The target is an ArnR1-like winged helix-turn-helix domain-containing protein from a Thermoprotei archaeon.

Target sequence: MRRGRRSKLEIYASILEAIKRERKCRVTRILLYANLSYDRLIKYLTDLEKAGLIEKEKHNRGVYYRVTAKGDEFLKEYQRIVKFIESFGLRL

Starting antibody Fv, with heavy (HC) and light (LC) chains each numbered sequentially: VH: QVQLVQSGAEVKKPGSSVKVSCKASGGTLSGYYVGWVRQAPGQGLEWVGSVDFDNGNPNYARKFQGRVTITADKSSNIAYMELTSLRFEDTAVYYCARYGGGGYYLNSPINNYGMDVWGQGTTVTVSS VL: QSALTQPPSASGSPGQSVTISCTGTYNDDDDDVIVSWYQQHAGKVPKLMIFEEIIRPSGVPDRFSGSKSGNTASLTVSGLQAEDEADYYCSSGDISTNIDVFGGGTKLTVL

Predicted structure:
Amino acid sequence: MRRGRRSKLEIYASILEAIKRERKCRVTRILLYANLSYDRLIKYLTDLEKAGLIEKEKHNRGVYYRVTAKGDEFLKEYQRIVKFIESFGLRL
Amino acid sequence: QVQLVQSGAEVKKPGSSVKVSCKASGGTLSGYYVGWVRQAPGQGLEWVGSVDFDNGNPNYARKFQGRVTITADKSSNIAYMELTSLRFEDTAVYYCARYGGGGYYLNSPINNYGMDVWGQGTTVTVSS
Amino acid sequence: QSALTQPPSASGSPGQSVTISCTGTYNDDDDDVIVSWYQQHAGKVPKLMIFEEIIRPSGVPDRFSGSKSGNTASLTVSGLQAEDEADYYCSSGDISTNIDVFGGGTKLTVL
Repeated sequence: MRRGRRSKLEIYASILEAIKRERKCRVTRILLYANLSYDRLIKYLTDLEKAGLIEKEKHNRGVYYRVTAKGDEFLKEYQRIVKFIESFGLRL
Repeated sequence: QVQLVQSGAEVKKPGSSVKVSCKASGGTLSGYYVGWVRQAPGQGLEWVGSVDFDNGNPNYARKFQGRVTITADKSSNIAYMELTSLRFEDTAVYYCARYGGGGYYLNSPINNYGMDVWGQGTTVTVSS
Repeated sequence: QSALTQPPSASGSPGQSVTISCTGTYNDDDDDVIVSWYQQHAGKVPKLMIFEEIIRPSGVPDRFSGSKSGNTASLTVSGLQAEDEADYYCSSGDISTNIDVFGGGTKLTVL
């Protein structure tokens, strides 16, 4: 892939990976890891939550994100696709 | 767009009580915290307290503990702040505000960290 | 309640950058303390400019930026414009106790 523009698939995977890095993942941590504007991040988070790949947990005033079992499966399949493509000397 | 509409201005005597309402329109307060902030004439912002709109649990600044009651009515989509034993120094504009921000989806906030929607303010004047 | 210290005033000429500090009792390792910034024009309601130290809400110009280092949060306004003349407040919120506090405010003058 050319630098400067990620596919939606790459962005979804990046967000899922970002959430999995943190035990208590707030929106700022996702923003920093995924390198997105806030407006764009909100759109992708909405997509992922609607698809059942992530969910929000509220603890007092804290809002934290976690990856669901479906989200883990999605990321696992994404990683398999990346490995498959790379085995031909290509990049996703 | 969510808007917060507060009750009208009030003139009160020392020792009395005031109850200010904060009604959301164009959206729900469910899933959000609602905060109360006051501003005396020529002064800065002062946090009074907040409430978890879903479970009604309030939090109060130490200065107001014992004199303030903050409540939520989920059925009417209204938050309230009641301040008792009024003093001259309680003269201020009282704002309600919703904690949260960004896009709204599935009737829950993206966060509960900053006050992103503010009411128009309610002037409370304490005078003899 | 904790106190937040802001300079009472700040100023700059159009096109310059101005940084407003907010010093409290928190530090870099305190994940439970969240800093926000508000703008208030005379006679208007406050407007959220920055939350969680660095994030701009939708509709806030990108010339507003936030940062935090040690016990000090900062709001930087670059490319200063006449409309930026306002009072600016920091706030800290403890998400474990749900207690907030405001700084004393900074009057920003555009020269």

Every structure and binding outcome described here is predicted by computation rather than measured.

What happens if the starting design takes HC Asn112 to Asp, LC Ile55 to Leu and LC Asn98 to Lys?

Prediction: Computed binding goes down sharply, and the starting design remains the incumbent. Both asparagines hydrogen-bond with target Arg61, while LC Ile55 rests against target Thr28, Leu31 and Tyr38. The variant cannot be placed reliably on the target, so there are no new contacts to explain the loss.

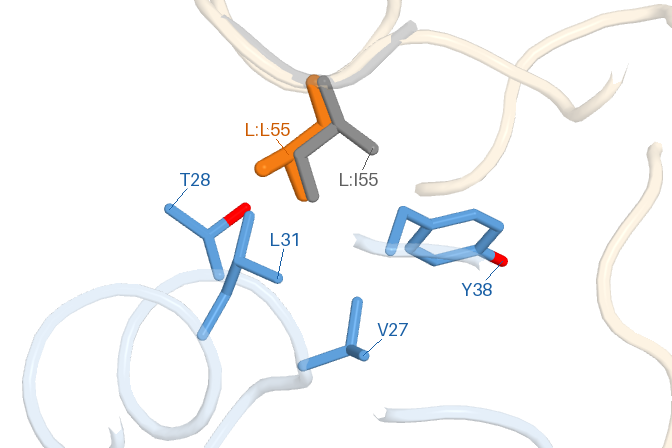
LC Ile55 to Leu is overlaid on the earlier pose, with the old side chain gray, the new one orange and target Val27, Thr28, Leu31 and Tyr38 blue. Dashes in these pictures mark polar contacts in a single prediction; the text follows the consensus of the predictions, so the two can differ.

How does the design fare with HC Gly31 to Asn, LC Glu53 to Asp and LC Gly93 to Tyr?

Prediction: It comes out far ahead and becomes the incumbent. LC Gly93 only grazes target Arg61, whereas the tyrosine lies against it and hydrogen-bonds to its backbone. LC Asp53 forms a salt bridge with target Arg26 that the glutamate lacks, and HC Asn31 makes no lasting contact. The pose also shifts, bringing HC Pro109 onto target Ile42 and Leu45 and breaking the salt bridge from HC Asp52 to target Lys58. This variant alone cannot divide the credit among its swaps.

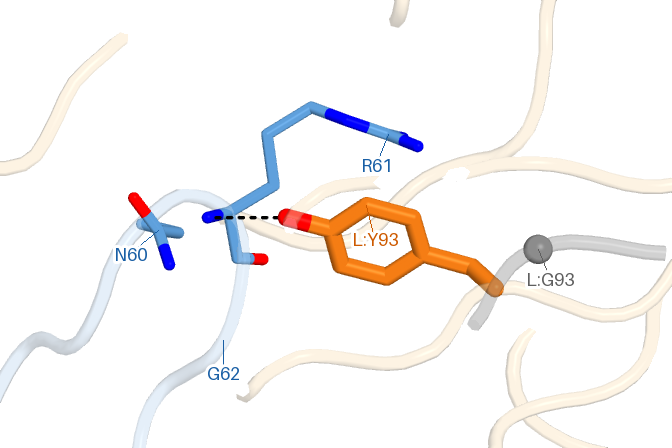
LC Gly93 to Tyr is shown with target Asn60, Arg61 and Gly62.

What about HC Gly103 to Asp, LC Glu52 to Tyr and LC Ile95 to Met?

Prediction: Predicted affinity decreases, and the incumbent stays. LC Tyr52 touches target Val27 and Thr28 but cannot replace the glutamate's salt bridge to target Arg26, a plausible cost. LC Met95 keeps a backbone hydrogen bond to target Asn60 while trading target His59 for Val63. HC position 103 stays out of steady contact.

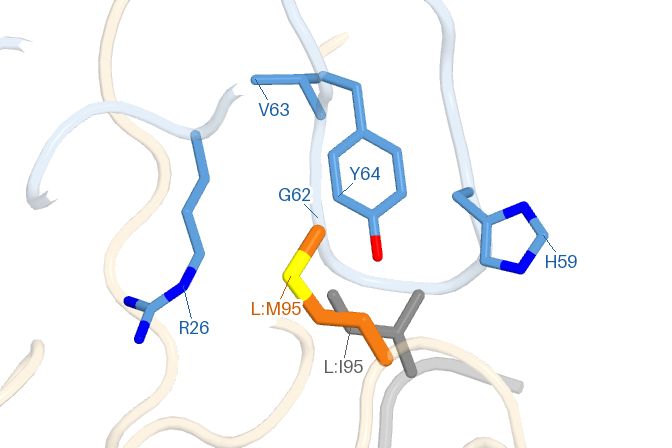
LC Ile95 to Met is shown with target Arg26, His59, Gly62, Val63 and Tyr64.

What follows from HC Tyr99 to Glu with LC Glu52 to Thr, LC Asp53 to Tyr and LC Tyr93 to Thr?

Prediction: The set is computed to be strongly unfavorable and is dropped. No dependable pose emerges. The swaps remove the acids paired with target Arg26 and the aromatic rings lying against target Arg61, and either loss could matter.

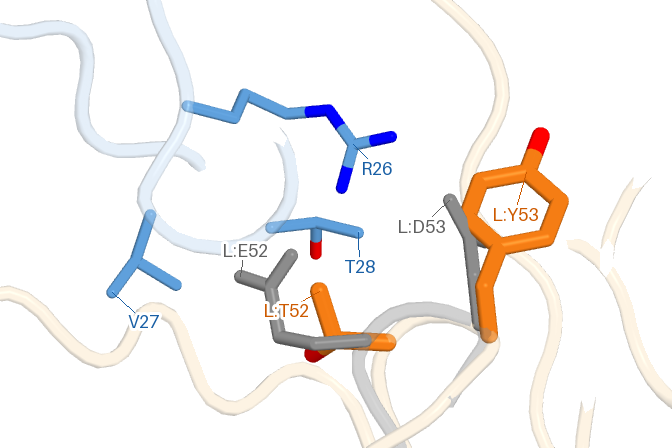
LC Glu52 to Thr and LC Asp53 to Tyr are overlaid on the earlier pose beside target Arg26, Val27 and Thr28.

What does HC Tyr104 to Arg do alone?

Prediction: Computed binding is about the same, so the incumbent stands. The tyrosine leans on target Lys56 and Lys58, while the arginine finds no steady partner. That packing appears dispensable.

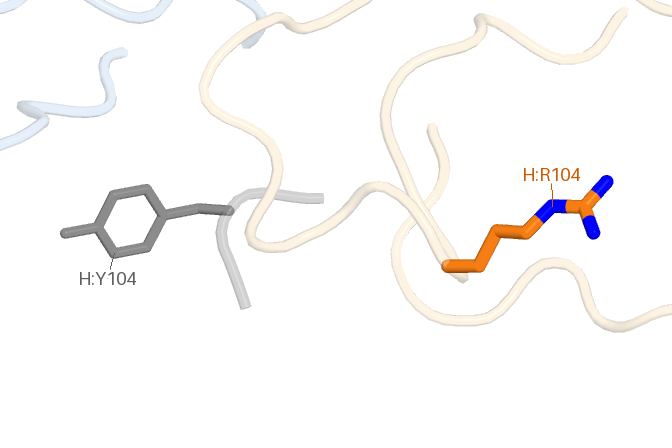
HC Tyr104 to Arg is shown with the old binder overlaid on the new pose and no target residue near enough to draw.

Where do HC Gly103 to Tyr, HC Asn111 to Trp and HC Tyr113 to Phe leave the design?

Prediction: It comes out roughly level, and the swaps are not kept. HC Trp111 adds target Lys58 to the asparagine's contact with target Val63. HC Phe113 sits against target Arg61 and Gly62 but lacks the tyrosine's backbone hydrogen bond to that arginine, and HC Tyr103 finds no partner. Gains and losses may cancel.

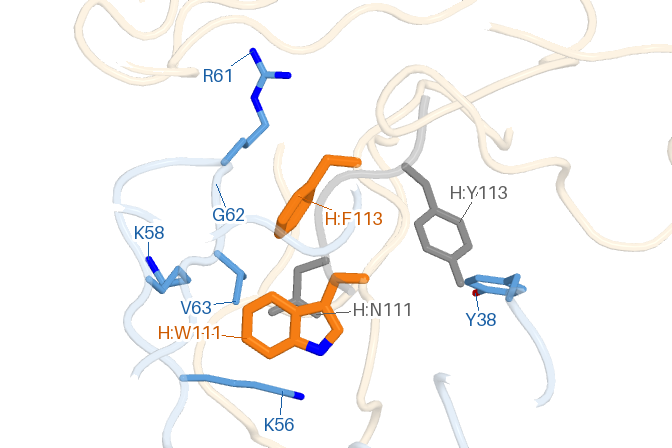
HC Asn111 to Trp and HC Tyr113 to Phe are shown with target Tyr38, Lys56, Lys58, Arg61, Gly62 and Val63.

How does the single swap LC Asn98 to Thr turn out?

Prediction: Computed binding goes down, so the asparagine stays. Both side chains rest on target Asn60, and the local contacts do not explain the difference. Elsewhere, HC Ile110 loses touch with target Val27, which may contribute.

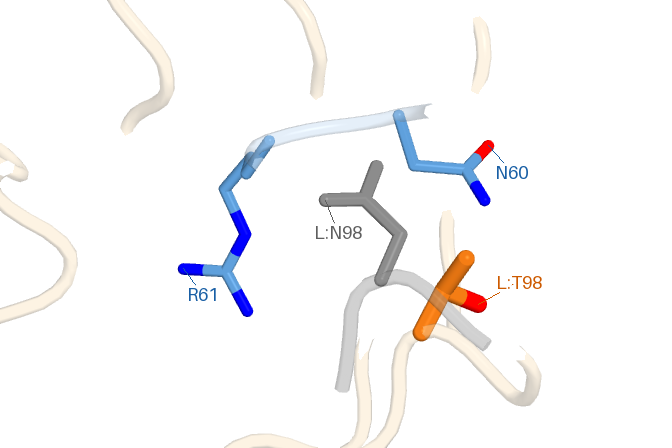
LC Asn98 to Thr is shown with target Asn60 and Arg61.

What if HC Tyr99 to Phe and HC Ile110 to Val accompany LC Asp31 to Ile and LC Asn98 to Glu?

Prediction: Predicted affinity is essentially unchanged, and the incumbent holds. The shorter HC Val110 gives up packing against target Val27, Tyr38 and Ile42. LC Ile31 loses a salt bridge to target Arg29, but it also removes a negative charge near target Glu22 and meets target Lys24. LC Glu98 adds a hydrogen bond to target Asn60, and HC Phe99 stays on target Arg61. These effects may offset one another.

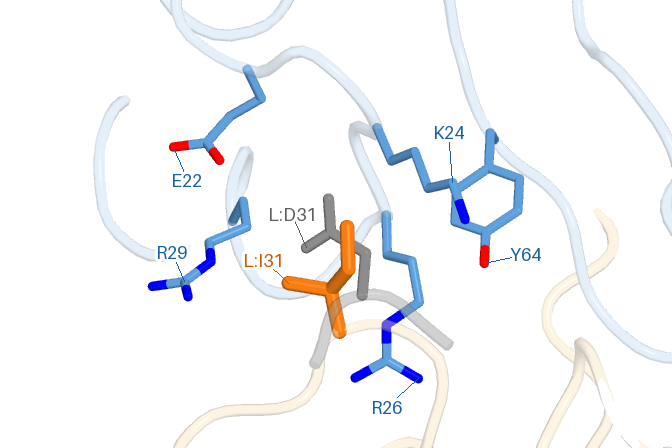
LC Asp31 to Ile is shown with target Glu22, Lys24, Arg26, Arg29 and Tyr64.

What is the effect of LC Tyr93 to Gly, a return to the starting residue?

Prediction: The variant comes out far behind, and the tyrosine is retained. Glycine has no side chain to cover target Arg61 or reach its backbone, and the complex no longer has a trustworthy pose. This isolated reversal shows that the incumbent's predicted binding depends on LC Tyr93.

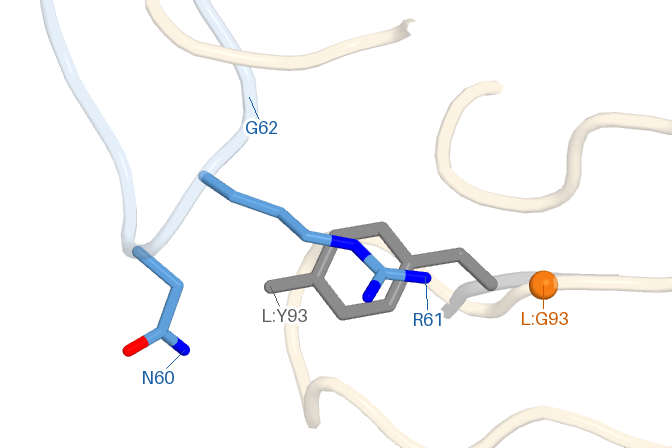
LC Tyr93 to Gly is shown with target Asn60, Arg61 and Gly62.

How does HC Asn112 to Tyr compare with the incumbent?

Prediction: Predicted affinity increases, and this variant takes over. The asparagine only brushes target Arg61. The tyrosine packs against target Lys58, Arg61 and Val63, and its backbone hydrogen-bonds to the arginine. A broad ring suits the long hydrocarbon stems of lysine and arginine, which probably outweighs the lost hydrogen bond from HC Ser108 to target Lys56.

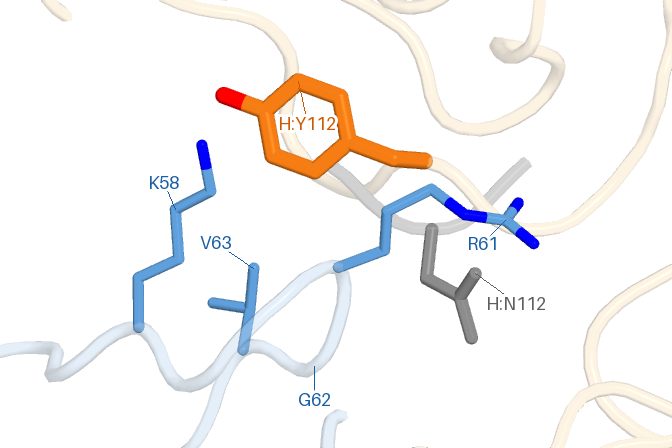
HC Asn112 to Tyr is shown with target Lys58, Arg61, Gly62 and Val63.

What comes of HC Ile110 to Leu with LC Asp53 to Asn, LC Ile54 to Val and LC Tyr93 to Trp?

Prediction: Computed binding goes down steeply, and none is kept. Neutral LC Asn53 loses the salt bridge to target Arg26. LC Trp93 still covers target Arg61 but misses the hydrogen bond to its backbone. LC Val54 largely withdraws from target Thr28 and Leu32, and HC Leu110 meets target Tyr38 instead of Ile42. Each swap looks conservative, yet each gives up a specific contact.

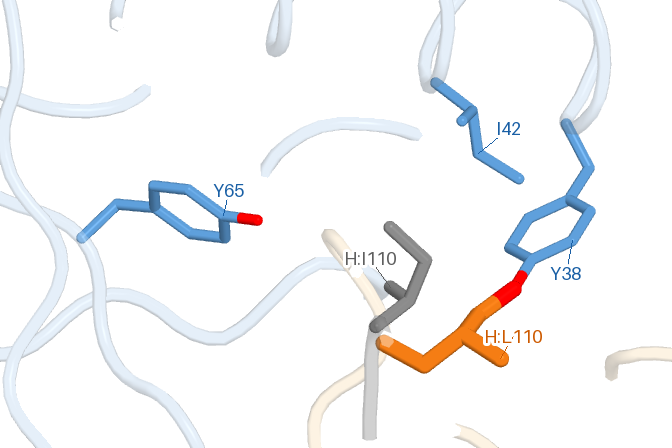
HC Ile110 to Leu is shown with target Tyr38, Ile42 and Tyr65.

What does HC Tyr99 to Phe do by itself?

Prediction: The swap is computed to be about neutral and is not adopted. Either ring lies against target Arg61, suggesting that the hydroxyl adds little here.

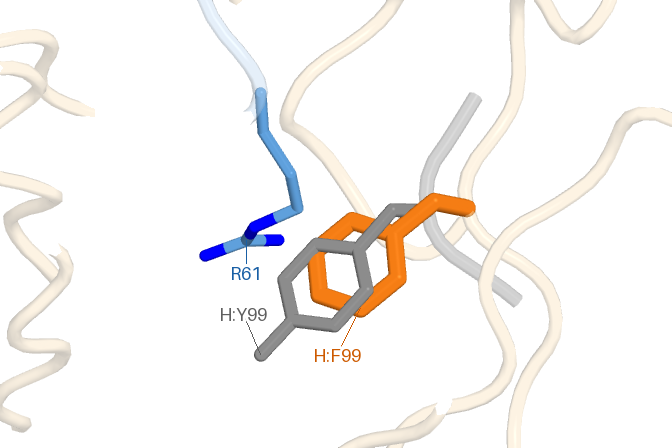
HC Tyr99 to Phe is shown with target Arg61.

How do HC Leu106 to Ile, HC Ile110 to Ala and LC Asp100 to Ser fare together?

Prediction: Predicted affinity decreases greatly, leaving the incumbent in place. Before the swaps, HC Leu106 rests on target Thr46, Glu49 and Lys50, HC Ile110 meets target Ile42, and LC Asp100 forms a salt bridge with target Arg61. Afterward the binding geometry is uncertain. Lost packing, lost charge pairing or both could be responsible.

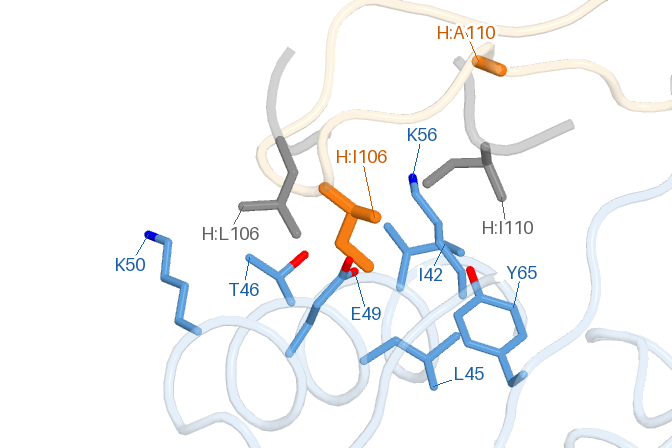
HC Leu106 to Ile and HC Ile110 to Ala are overlaid on the earlier pose near target Ile42, Leu45, Thr46, Glu49 and Lys50.

What happens with HC Asn111 to Phe, LC Tyr93 to Val and LC Ser96 to Tyr?

Prediction: This variant falls far behind and is set aside, with no convincing placement on the target. It removes the HC asparagine that hydrogen-bonds to target Tyr38 and enlarges an LC residue that skims target Asn60. Losing LC Tyr93 from target Arg61 is a likely contributor, given the glycine result.

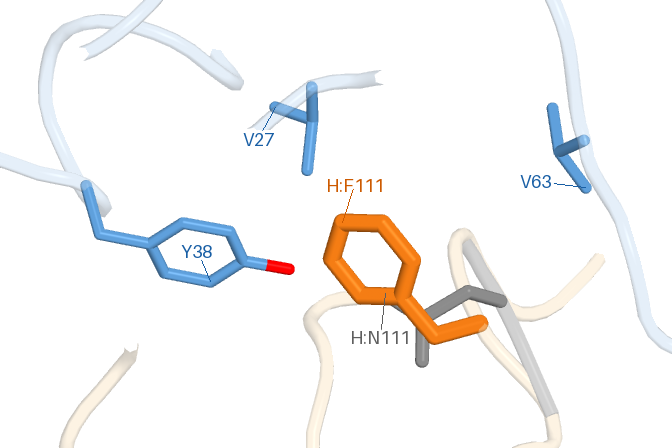
HC Asn111 to Phe is shown with target Val27, Tyr38 and Val63.

What about LC Ile54 to Lys, LC Asp94 to Arg, LC Ile95 to Val and LC Thr97 to Ser?

Prediction: Computed binding goes up, and all four swaps enter the incumbent. Their own contacts do not explain the gain. LC Lys54 keeps target Thr28 but loses Leu32, LC Val95 keeps target His59, Asn60 and Gly62 but loses Tyr64, and the other two positions have no steady partner before or after. The benefit may be indirect: LC Asp32 moves its salt bridge from target Lys24 to Arg26 and packs against target Tyr64, while LC Asp31 gives up its bonds to that arginine.

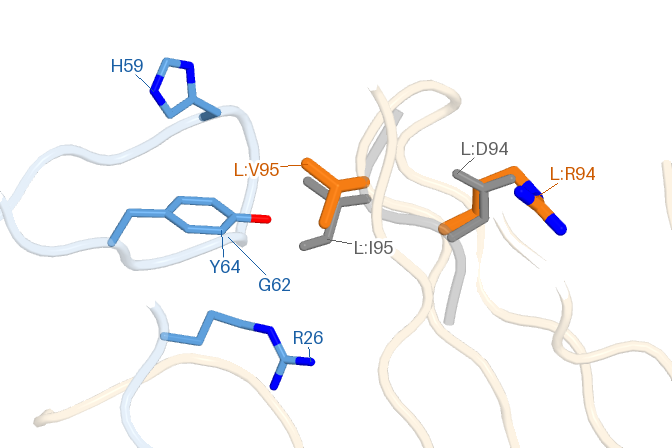
LC Ile95 to Val and LC Asp94 to Arg are shown with target Arg26, His59, Gly62 and Tyr64.

How does the design respond to LC Asp100 to Ala?

Prediction: The swap is computed to be highly unfavorable, so the aspartate stays. Alanine cannot form the salt bridge to target Arg61, and no reliable pose remains. With nothing else changed, that charge pair appears central to the interface.

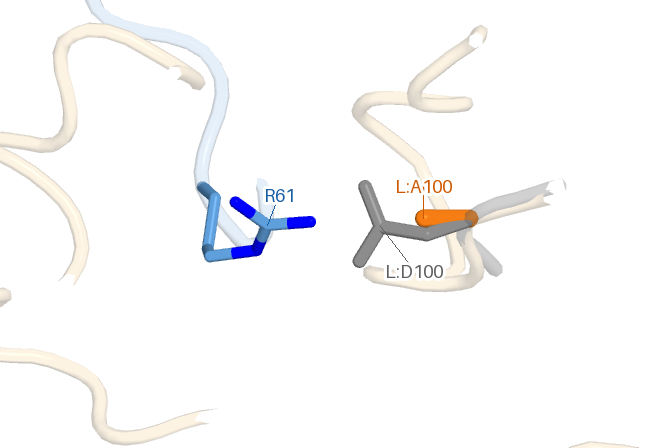
LC Asp100 to Ala is overlaid on the earlier pose beside target Arg61.

The best design overall carries HC Asn31 and Tyr112 with LC Asp53, Lys54, Tyr93, Arg94, Val95 and Ser97. It comes out far ahead of the start in the prediction, although its interface is modelled with only moderate confidence.

Final sequence: VH: QVQLVQSGAEVKKPGSSVKVSCKASGGTLSNYYVGWVRQAPGQGLEWVGSVDFDNGNPNYARKFQGRVTITADKSSNIAYMELTSLRFEDTAVYYCARYGGGGYYLNSPINYYGMDVWGQGTTVTVSS VL: QSALTQPPSASGSPGQSVTISCTGTYNDDDDDVIVSWYQQHAGKVPKLMIFEDKIRPSGVPDRFSGSKSGNTASLTVSGLQAEDEADYYCSSYRVSSNIDVFGGGTKLTVL

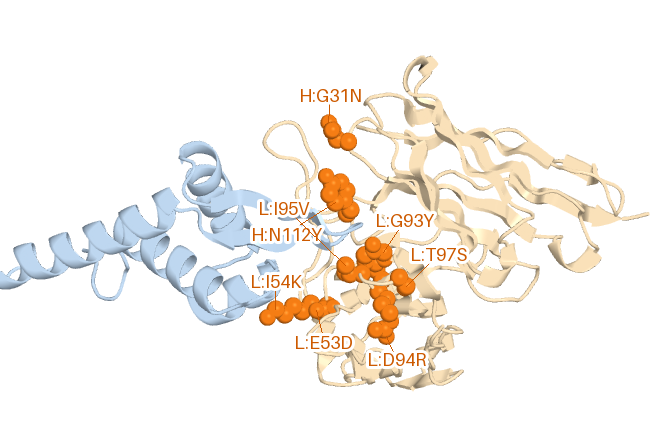
The whole final complex is shown with the target pale blue, the binder pale orange and the side chains that differ from the start as orange spheres.

The predictions favor, above all, a binder that surrounds target Arg61 with an acid and aromatic rings. Single swaps support LC Asp100 for the salt bridge, LC Tyr93 for packing and a hydrogen bond to the target backbone, and HC Tyr112 for packing that extends to target Lys58 and Val63. HC position 99 accepts either Tyr or Phe. Beside target Asn60, LC position 98 does better with Asn than with Thr.

They also favor acids around target Arg26, supplied by LC Asp32, Glu52 and Asp53, though this evidence comes from combined swaps. In the final model, hydrophobic side chains cover the target's helices: LC Phe51 and Ile55 at target Tyr38, HC Tyr105 and Ile110 at target Ile42, and HC Leu106 at target Thr46 and Lys50. Their individual worth is untested.

The clearest things to avoid are stripping the charge from LC Asp100 and removing the ring of LC Tyr93. Every combination that replaces that tyrosine, or takes the acid from LC position 52 or 53, also lowers predicted affinity, even when the new side chains resemble the old.